Designing a nanobody against a putative Se/S carrier protein-like domain

The starting design is a nanobody that sets its three binding loops, CDR1, CDR2 and CDR3, against a putative Se/S carrier protein-like domain-containing protein from a Clostridiaceae bacterium. Every structure here is modelled, and each effect comes from comparing predicted interfaces, with nothing measured.

Target sequence: MEYLIIVFDTTGFAMQAESFFKTKLIKYEIMPTPREISLSCGISIRLDSSNLDFLIECIRGNKIHVKDIFEAVGVGTSRKIKKLDIKIC

Starting nanobody sequence: QVQLVESGGGLVQAGGSLRLSCAASGFTRPIYSMAWYRQAPGKEREWVAAIRLDDGRTKYADSVKGRFTISRDNAKNTVYLQMNSLKPEDTAVYYCYVLSYDPYWGQGTQVTVSA

Residues are numbered sequentially along each chain, without an antibody numbering scheme. The nanobody's Tyr32 (CDR1) and Leu99 (CDR3) rest on a hydrophobic patch around target Leu52 and Ile86. Tyr101 lies along the target loop from Asp85 to Lys87, while Tyr97 and Pro103 meet a target helix bearing Asp53, Glu57 and Arg60. In CDR2, Arg52 and Arg57 form salt bridges with target Glu71 and Asp48, respectively, and Asp54 and Asp55 sit near target acids.

All mutations are in the nanobody. Each mutant is made from and compared with the working design, the best so far, which changes only when a mutant improves on it.

1. What happens when CDR3 changes leucine 99 to methionine and serine 100 to tyrosine? Result: The mutant is a far poorer predicted binder, with no reliable placement on the target. Leu99 had nestled against target Leu52, Ile56 and Ile86, whereas Ser100 only grazed Ile86. Flexible methionine may fit the patch less snugly, or tyrosine may crowd the loop; the pair does not tell us which.

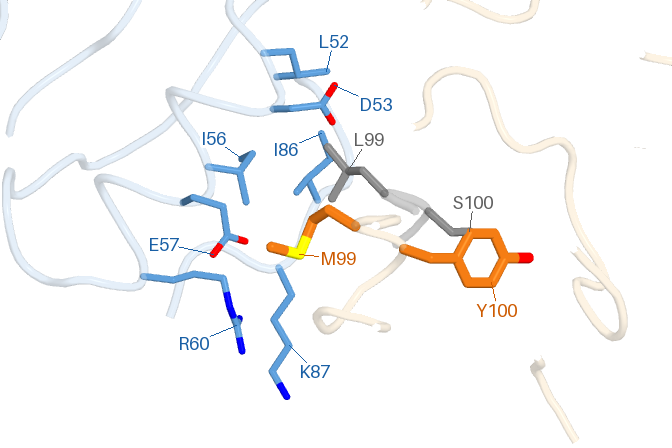
Leucine 99 to methionine and serine 100 to tyrosine, overlaid on the earlier pose near target Leu52, Ile56 and Ile86, with old side chains gray, new ones orange and target residues blue. Each close-up shows one of several predicted models, with close polar atoms joined by dashes; the text follows the consensus of the predictions, so the two can differ.

2. How does threonine 58 to alanine, in CDR2, affect the design? Result: This is a much poorer predicted binder, and the model cannot dock it with confidence. Thr58 made only glancing contact with target Ser50, so the contacts do not explain the loss. Its branched side chain may help support the nanobody's own strand.

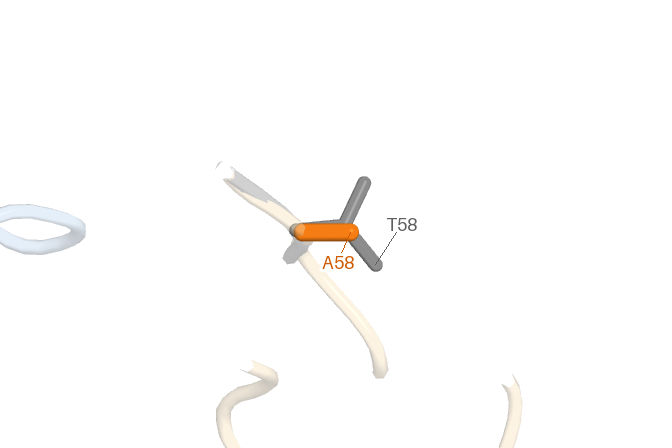
Threonine 58 to alanine, overlaid on the earlier pose, with no target residue near enough to draw.

3. What follows from aspartate 55 to histidine in CDR2? Result: The mutant is a better predicted binder and becomes the working design. Asp55 held a negative charge close to target Glu2. His55 instead leans against Glu2 and hydrogen-bonds to target Glu71, and the nanobody's Arg57 gains a salt bridge to Glu2. Replacing a repelled acid with a hydrogen-bond donor probably suits these acidic strands.

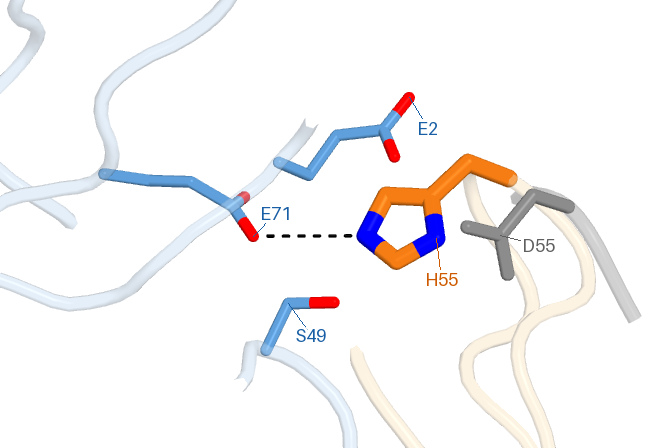
Aspartate 55 to histidine, beside target Glu2, Ser49 and Glu71.

4. How does the design fare with serine 33 to tyrosine in CDR1 and tyrosine 101 to glutamate in CDR3? Result: It becomes a far poorer predicted binder, lacking any dependable pose. Ser33 had just brushed target Asp53. Tyr101 had covered target Asp85, Ile86 and Lys87, with a backbone hydrogen bond to Lys87. Glutamate removes the ring and may bring a like charge toward Asp85, but added bulk at 33 could also be responsible.

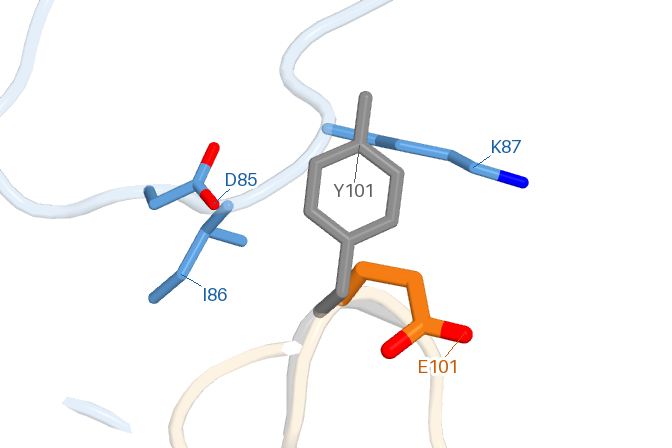
Tyrosine 101 to glutamate, beside target Asp85, Ile86 and Lys87.

5. What is the effect of arginine 57 to phenylalanine in CDR2? Result: A poorer predicted binder emerges. Arg57 formed salt bridges with target Glu2 and Asp48, whereas Phe57 simply rests against target Ser50. An uncharged ring apparently cannot make up for the lost pairing with those acids.

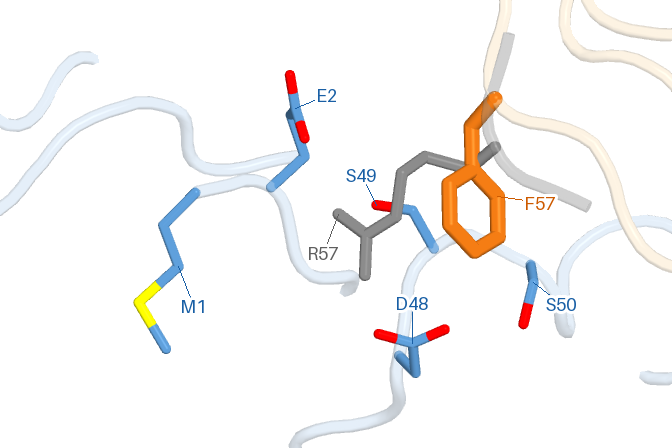
Arginine 57 to phenylalanine, near target Glu2, Asp48 and Ser50.

6. What does arginine 52 to leucine do in CDR2? Result: The mutant is a much poorer predicted binder, and its position on the target is uncertain. Arg52 hydrogen-bonded to the backbone of target Ser49, lay against target Leu52 and formed a salt bridge with Glu71. Leucine offers a hydrophobic surface but neither polar interaction, which suggests that the charged tip matters.

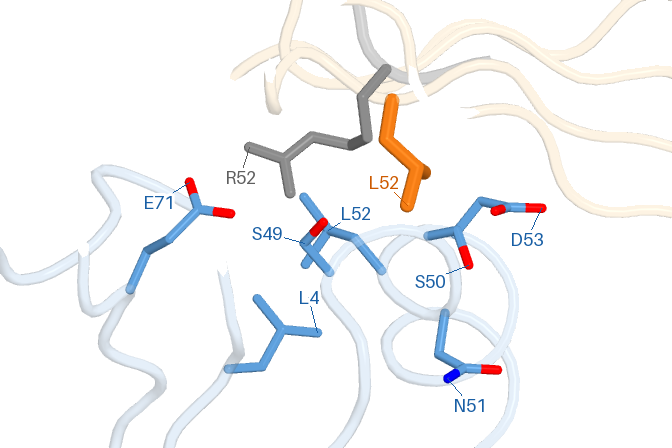
Arginine 52 to leucine, overlaid on the earlier pose near target Ser49, Leu52 and Glu71.

7. What comes of alanine 35 to proline in CDR1 together with tyrosine 97 to arginine in CDR3? Result: The pair gives a better predicted binder, and both mutations enter the working design. Tyr97 lay against target Asp53 and Glu57, hydrogen-bonding to the latter; Arg97 forms salt bridges with both. Position 35 only skims Asp53, before and after.

Elsewhere, the nanobody's Asp102 gains a salt bridge to target Arg60, and Leu99 trades contact with target Ile86 for Asp53. Arg52 loses touch with target Leu52, and Lys59 loses a hydrogen bond to target Asn51. Charge pairing along the helix is a plausible source of the gain, though the mutations cannot be credited separately.

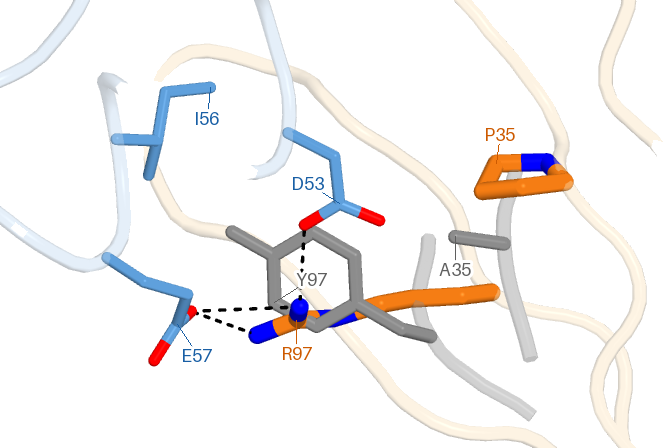
Tyrosine 97 to arginine and alanine 35 to proline, near target Asp53, Ile56 and Glu57.

8. How does arginine 97 to lysine in CDR3 compare? Result: Lysine makes a better predicted binder and is carried into the working design. Lys97 keeps the salt bridges to target Asp53 and Glu57 and also fits closely against Asp53. With the charge unchanged, the benefit may come from a slimmer side chain settling more easily against the helix.

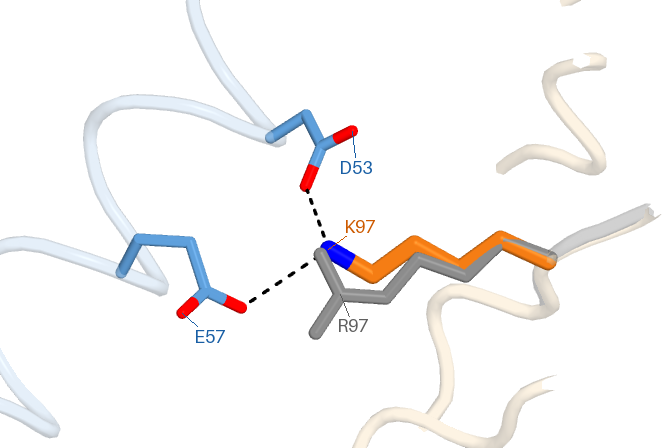
Arginine 97 to lysine, beside target Asp53 and Glu57.

9. What happens when CDR1 changes tyrosine 32 to methionine and proline 35 to alanine? Result: The mutant is a far poorer predicted binder, for which no convincing complex is found. In the working design, Tyr32 touches target Leu52, Leu84, Asp85 and Ile86 and hydrogen-bonds to the Asp85 backbone, while Pro35 is marginal to the interface. Losing the ring and hydroxyl seems the likelier cause, since earlier designs docked with Ala35, but the reversal may contribute.

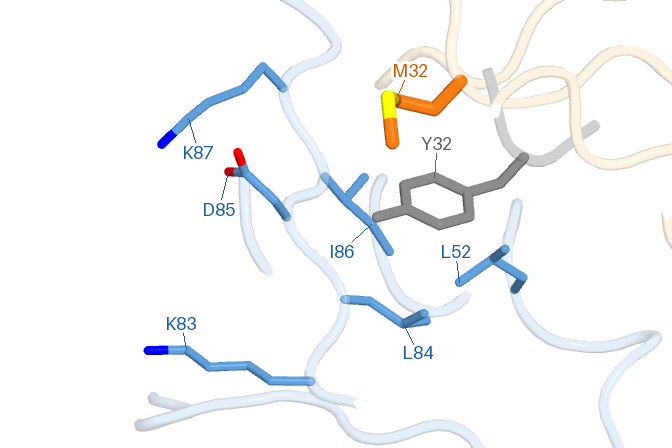
Tyrosine 32 to methionine, near target Leu52, Leu84, Asp85 and Ile86.

10. What about tyrosine 32 to leucine in CDR1 with proline 103 to arginine in CDR3? Result: This too is a much poorer predicted binder, without a trustworthy pose. Leucine cannot supply Tyr32's hydrogen bond to target Asp85. Pro103 had rested against target Arg60, so arginine there could introduce repulsion as well as loosen the loop. Either mutation might account for the decline.

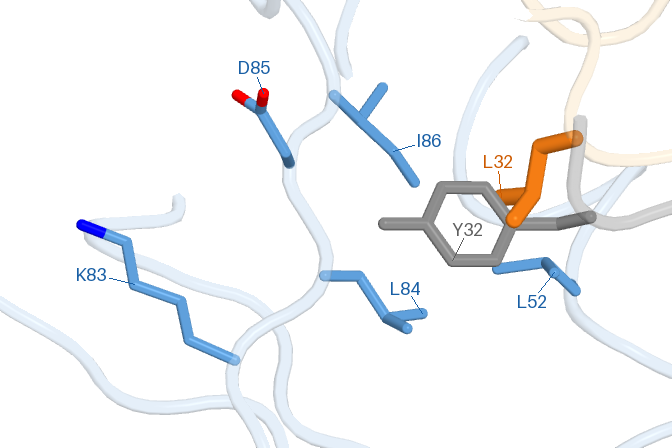
Tyrosine 32 to leucine, near target Leu52, Leu84, Asp85 and Ile86.

11. Where does histidine 55 to serine in CDR2 leave the design? Result: It is a poorer predicted binder. Ser55 hardly reaches target Glu2 and lacks histidine's hydrogen bond to Glu71, while the nanobody's Asp54 now sits near the like charge of Glu2. Being uncharged is apparently not the whole requirement here; histidine's size and reach seem to help.

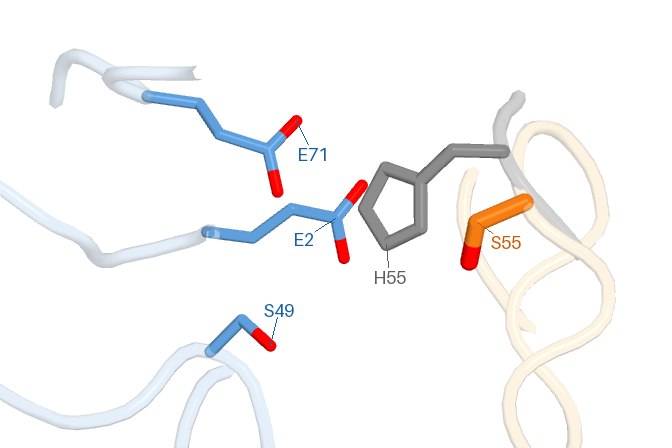
Histidine 55 to serine, near target Glu2, Ser49 and Glu71.

12. How does the design respond to arginine 52 to glycine in CDR2 and aspartate 102 to glycine in CDR3? Result: The mutant is a far poorer predicted binder and finds no well-defined seat on the target. Glycine cannot reproduce Arg52's bonds to target Ser49 and Glu71 or Asp102's salt bridge to target Arg60, and it may make both loops floppier. Mutant 6 suggests that losing Arg52 could be enough, leaving the share of Asp102 unknown.

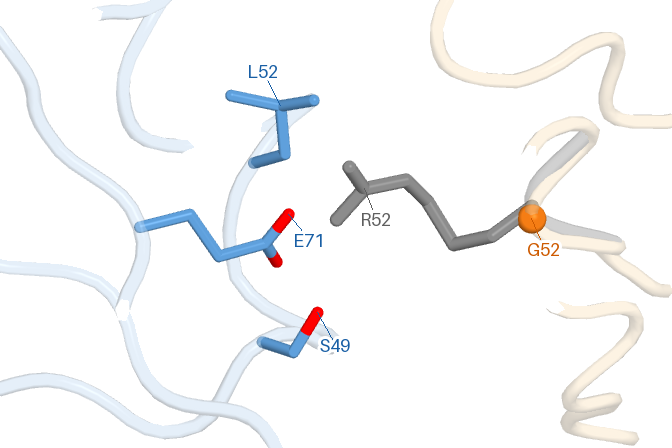
Arginine 52 to glycine, overlaid on the earlier pose near target Ser49, Leu52 and Glu71.

13. What is the effect of tyrosine 32 to histidine in CDR1 combined with tyrosine 101 to glutamate in CDR3? Result: The combination is a much poorer predicted binder, and its pose shifts. His32 retains tyrosine's contacts with target Leu84 and Ile86 and the hydrogen bond to the Asp85 backbone, but gives up packing with Leu52 and Asp85. Glu101 abandons the loop that Tyr101 covered and makes a backbone hydrogen bond with target Arg60.

The nanobody's Arg52 regains contact with target Leu52, but Tyr37 and Lys97 lose their hold on target Asp53. The two tyrosines may together keep the nanobody aligned, although their separate roles remain unresolved.

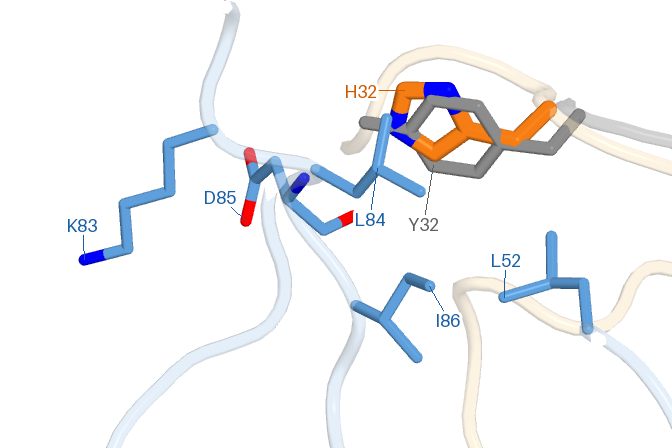
Tyrosine 32 to histidine, near target Leu52, Leu84, Asp85 and Ile86.

14. What follows from lysine 97 to tyrosine in CDR3? Result: Restoring the original residue yields a poorer predicted binder. Lysine's salt bridges to target Asp53 and Glu57 give way to a hydrogen bond with target Arg60, which loses its salt bridge to the nanobody's Asp102. Ser33 replaces Tyr37 as a hydrogen-bond partner of target Asp53, Tyr37 turns to target Glu57, and Arg52 touches target Leu52. These rearrangements apparently fail to compensate. Because Pro35 stays in place, the comparison supports a benefit from positive charge at 97.

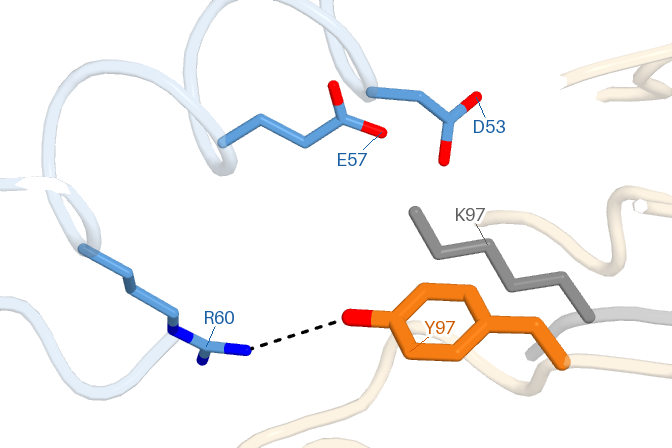
Lysine 97 to tyrosine, near target Asp53, Glu57 and Arg60.

15. How does arginine 52 to tyrosine in CDR2 fare? Result: The mutant is a far poorer predicted binder. Tyr52 rests against target Ser50 and hydrogen-bonds to its backbone, but the bonds to Ser49 and Glu71 are gone. The nanobody's His55 gains contact with target Val73, while Leu99 comes away from target Ile56. Like leucine and glycine, tyrosine lacks the long, positive side chain that this site seems to need.

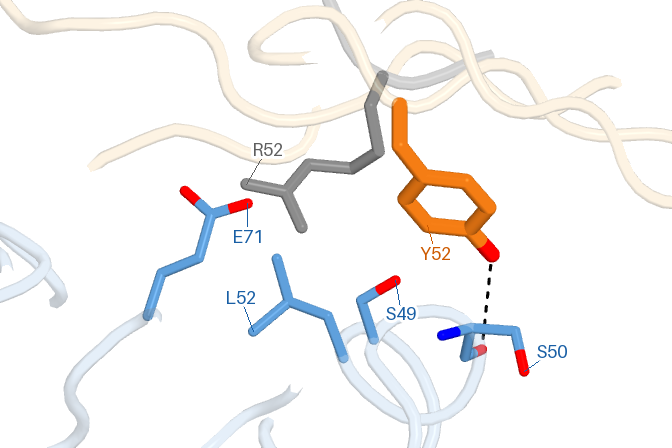
Arginine 52 to tyrosine, near target Ser49, Ser50, Leu52 and Glu71.

16. What comes of proline 30 to aspartate in CDR1 and serine 100 to glycine in CDR3? Result: This is a much poorer predicted binder, and the model cannot settle on a pose. Pro30 had lain against target Asp85, so aspartate there may be repelled. Ser100 made only faint contact with target Asp85 and Ile86, but glycine could loosen the loop between Leu99 and Tyr101. Neither explanation is tested alone.

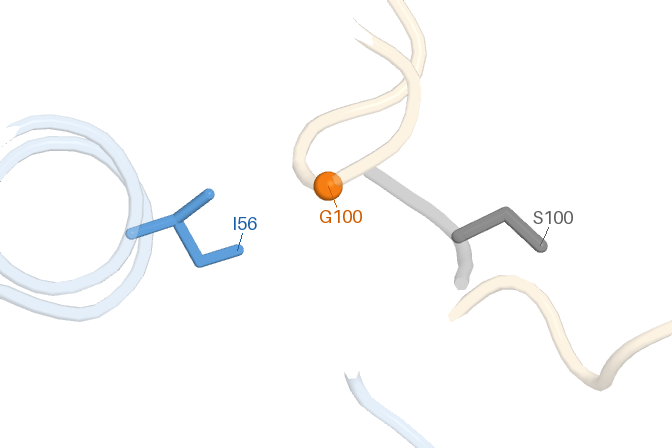
Serine 100 to glycine, overlaid on the earlier pose near target Ile56.

The best design overall is mutant 8, which carries alanine 35 to proline, aspartate 55 to histidine and tyrosine 97 to lysine. It is a far better predicted binder than the starting design, though confidence in its modelled interface is only moderate.

Final nanobody sequence: QVQLVESGGGLVQAGGSLRLSCAASGFTRPIYSMPWYRQAPGKEREWVAAIRLDHGRTKYADSVKGRFTISRDNAKNTVYLQMNSLKPEDTAVYYCKVLSYDPYWGQGTQVTVSA

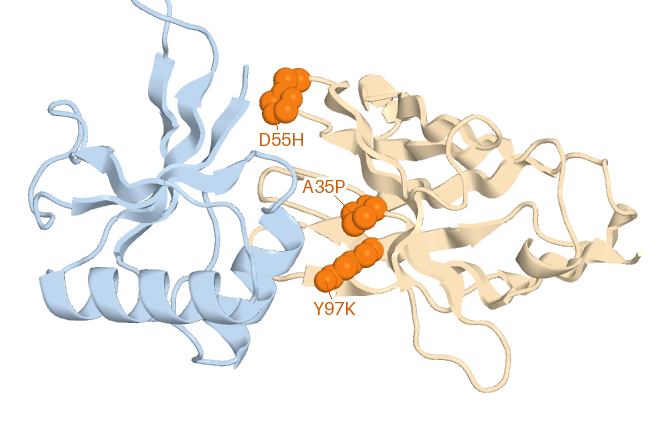
The whole final complex, with the target pale blue, the nanobody pale orange and side chains that differ from the start shown as orange spheres.

For this target, the predictions favor positive and hydrogen-bonding side chains facing its acids. The clearest evidence is for nanobody Arg52 toward target Ser49 and Glu71, His55 toward Glu2 and Glu71, and Arg57 toward Glu2 and Asp48. At position 97, facing target Asp53 and Glu57, lysine is preferred to both arginine and tyrosine.

The predictions also favor keeping nanobody Tyr32, Leu99 and Tyr101 over target Leu52, Ile56 and the Leu84 to Lys87 loop, with Asp102 and Pro103 beside target Arg60 and Pro30 against target Asp85. That evidence comes only from paired mutations, and Pro35 has no demonstrated benefit of its own. The changes to avoid are removing the positive charge at 52, 57 or 97, putting an acid or a small residue at 55, and trimming Thr58 to alanine, which is predicted to be costly despite its slight contact with the target.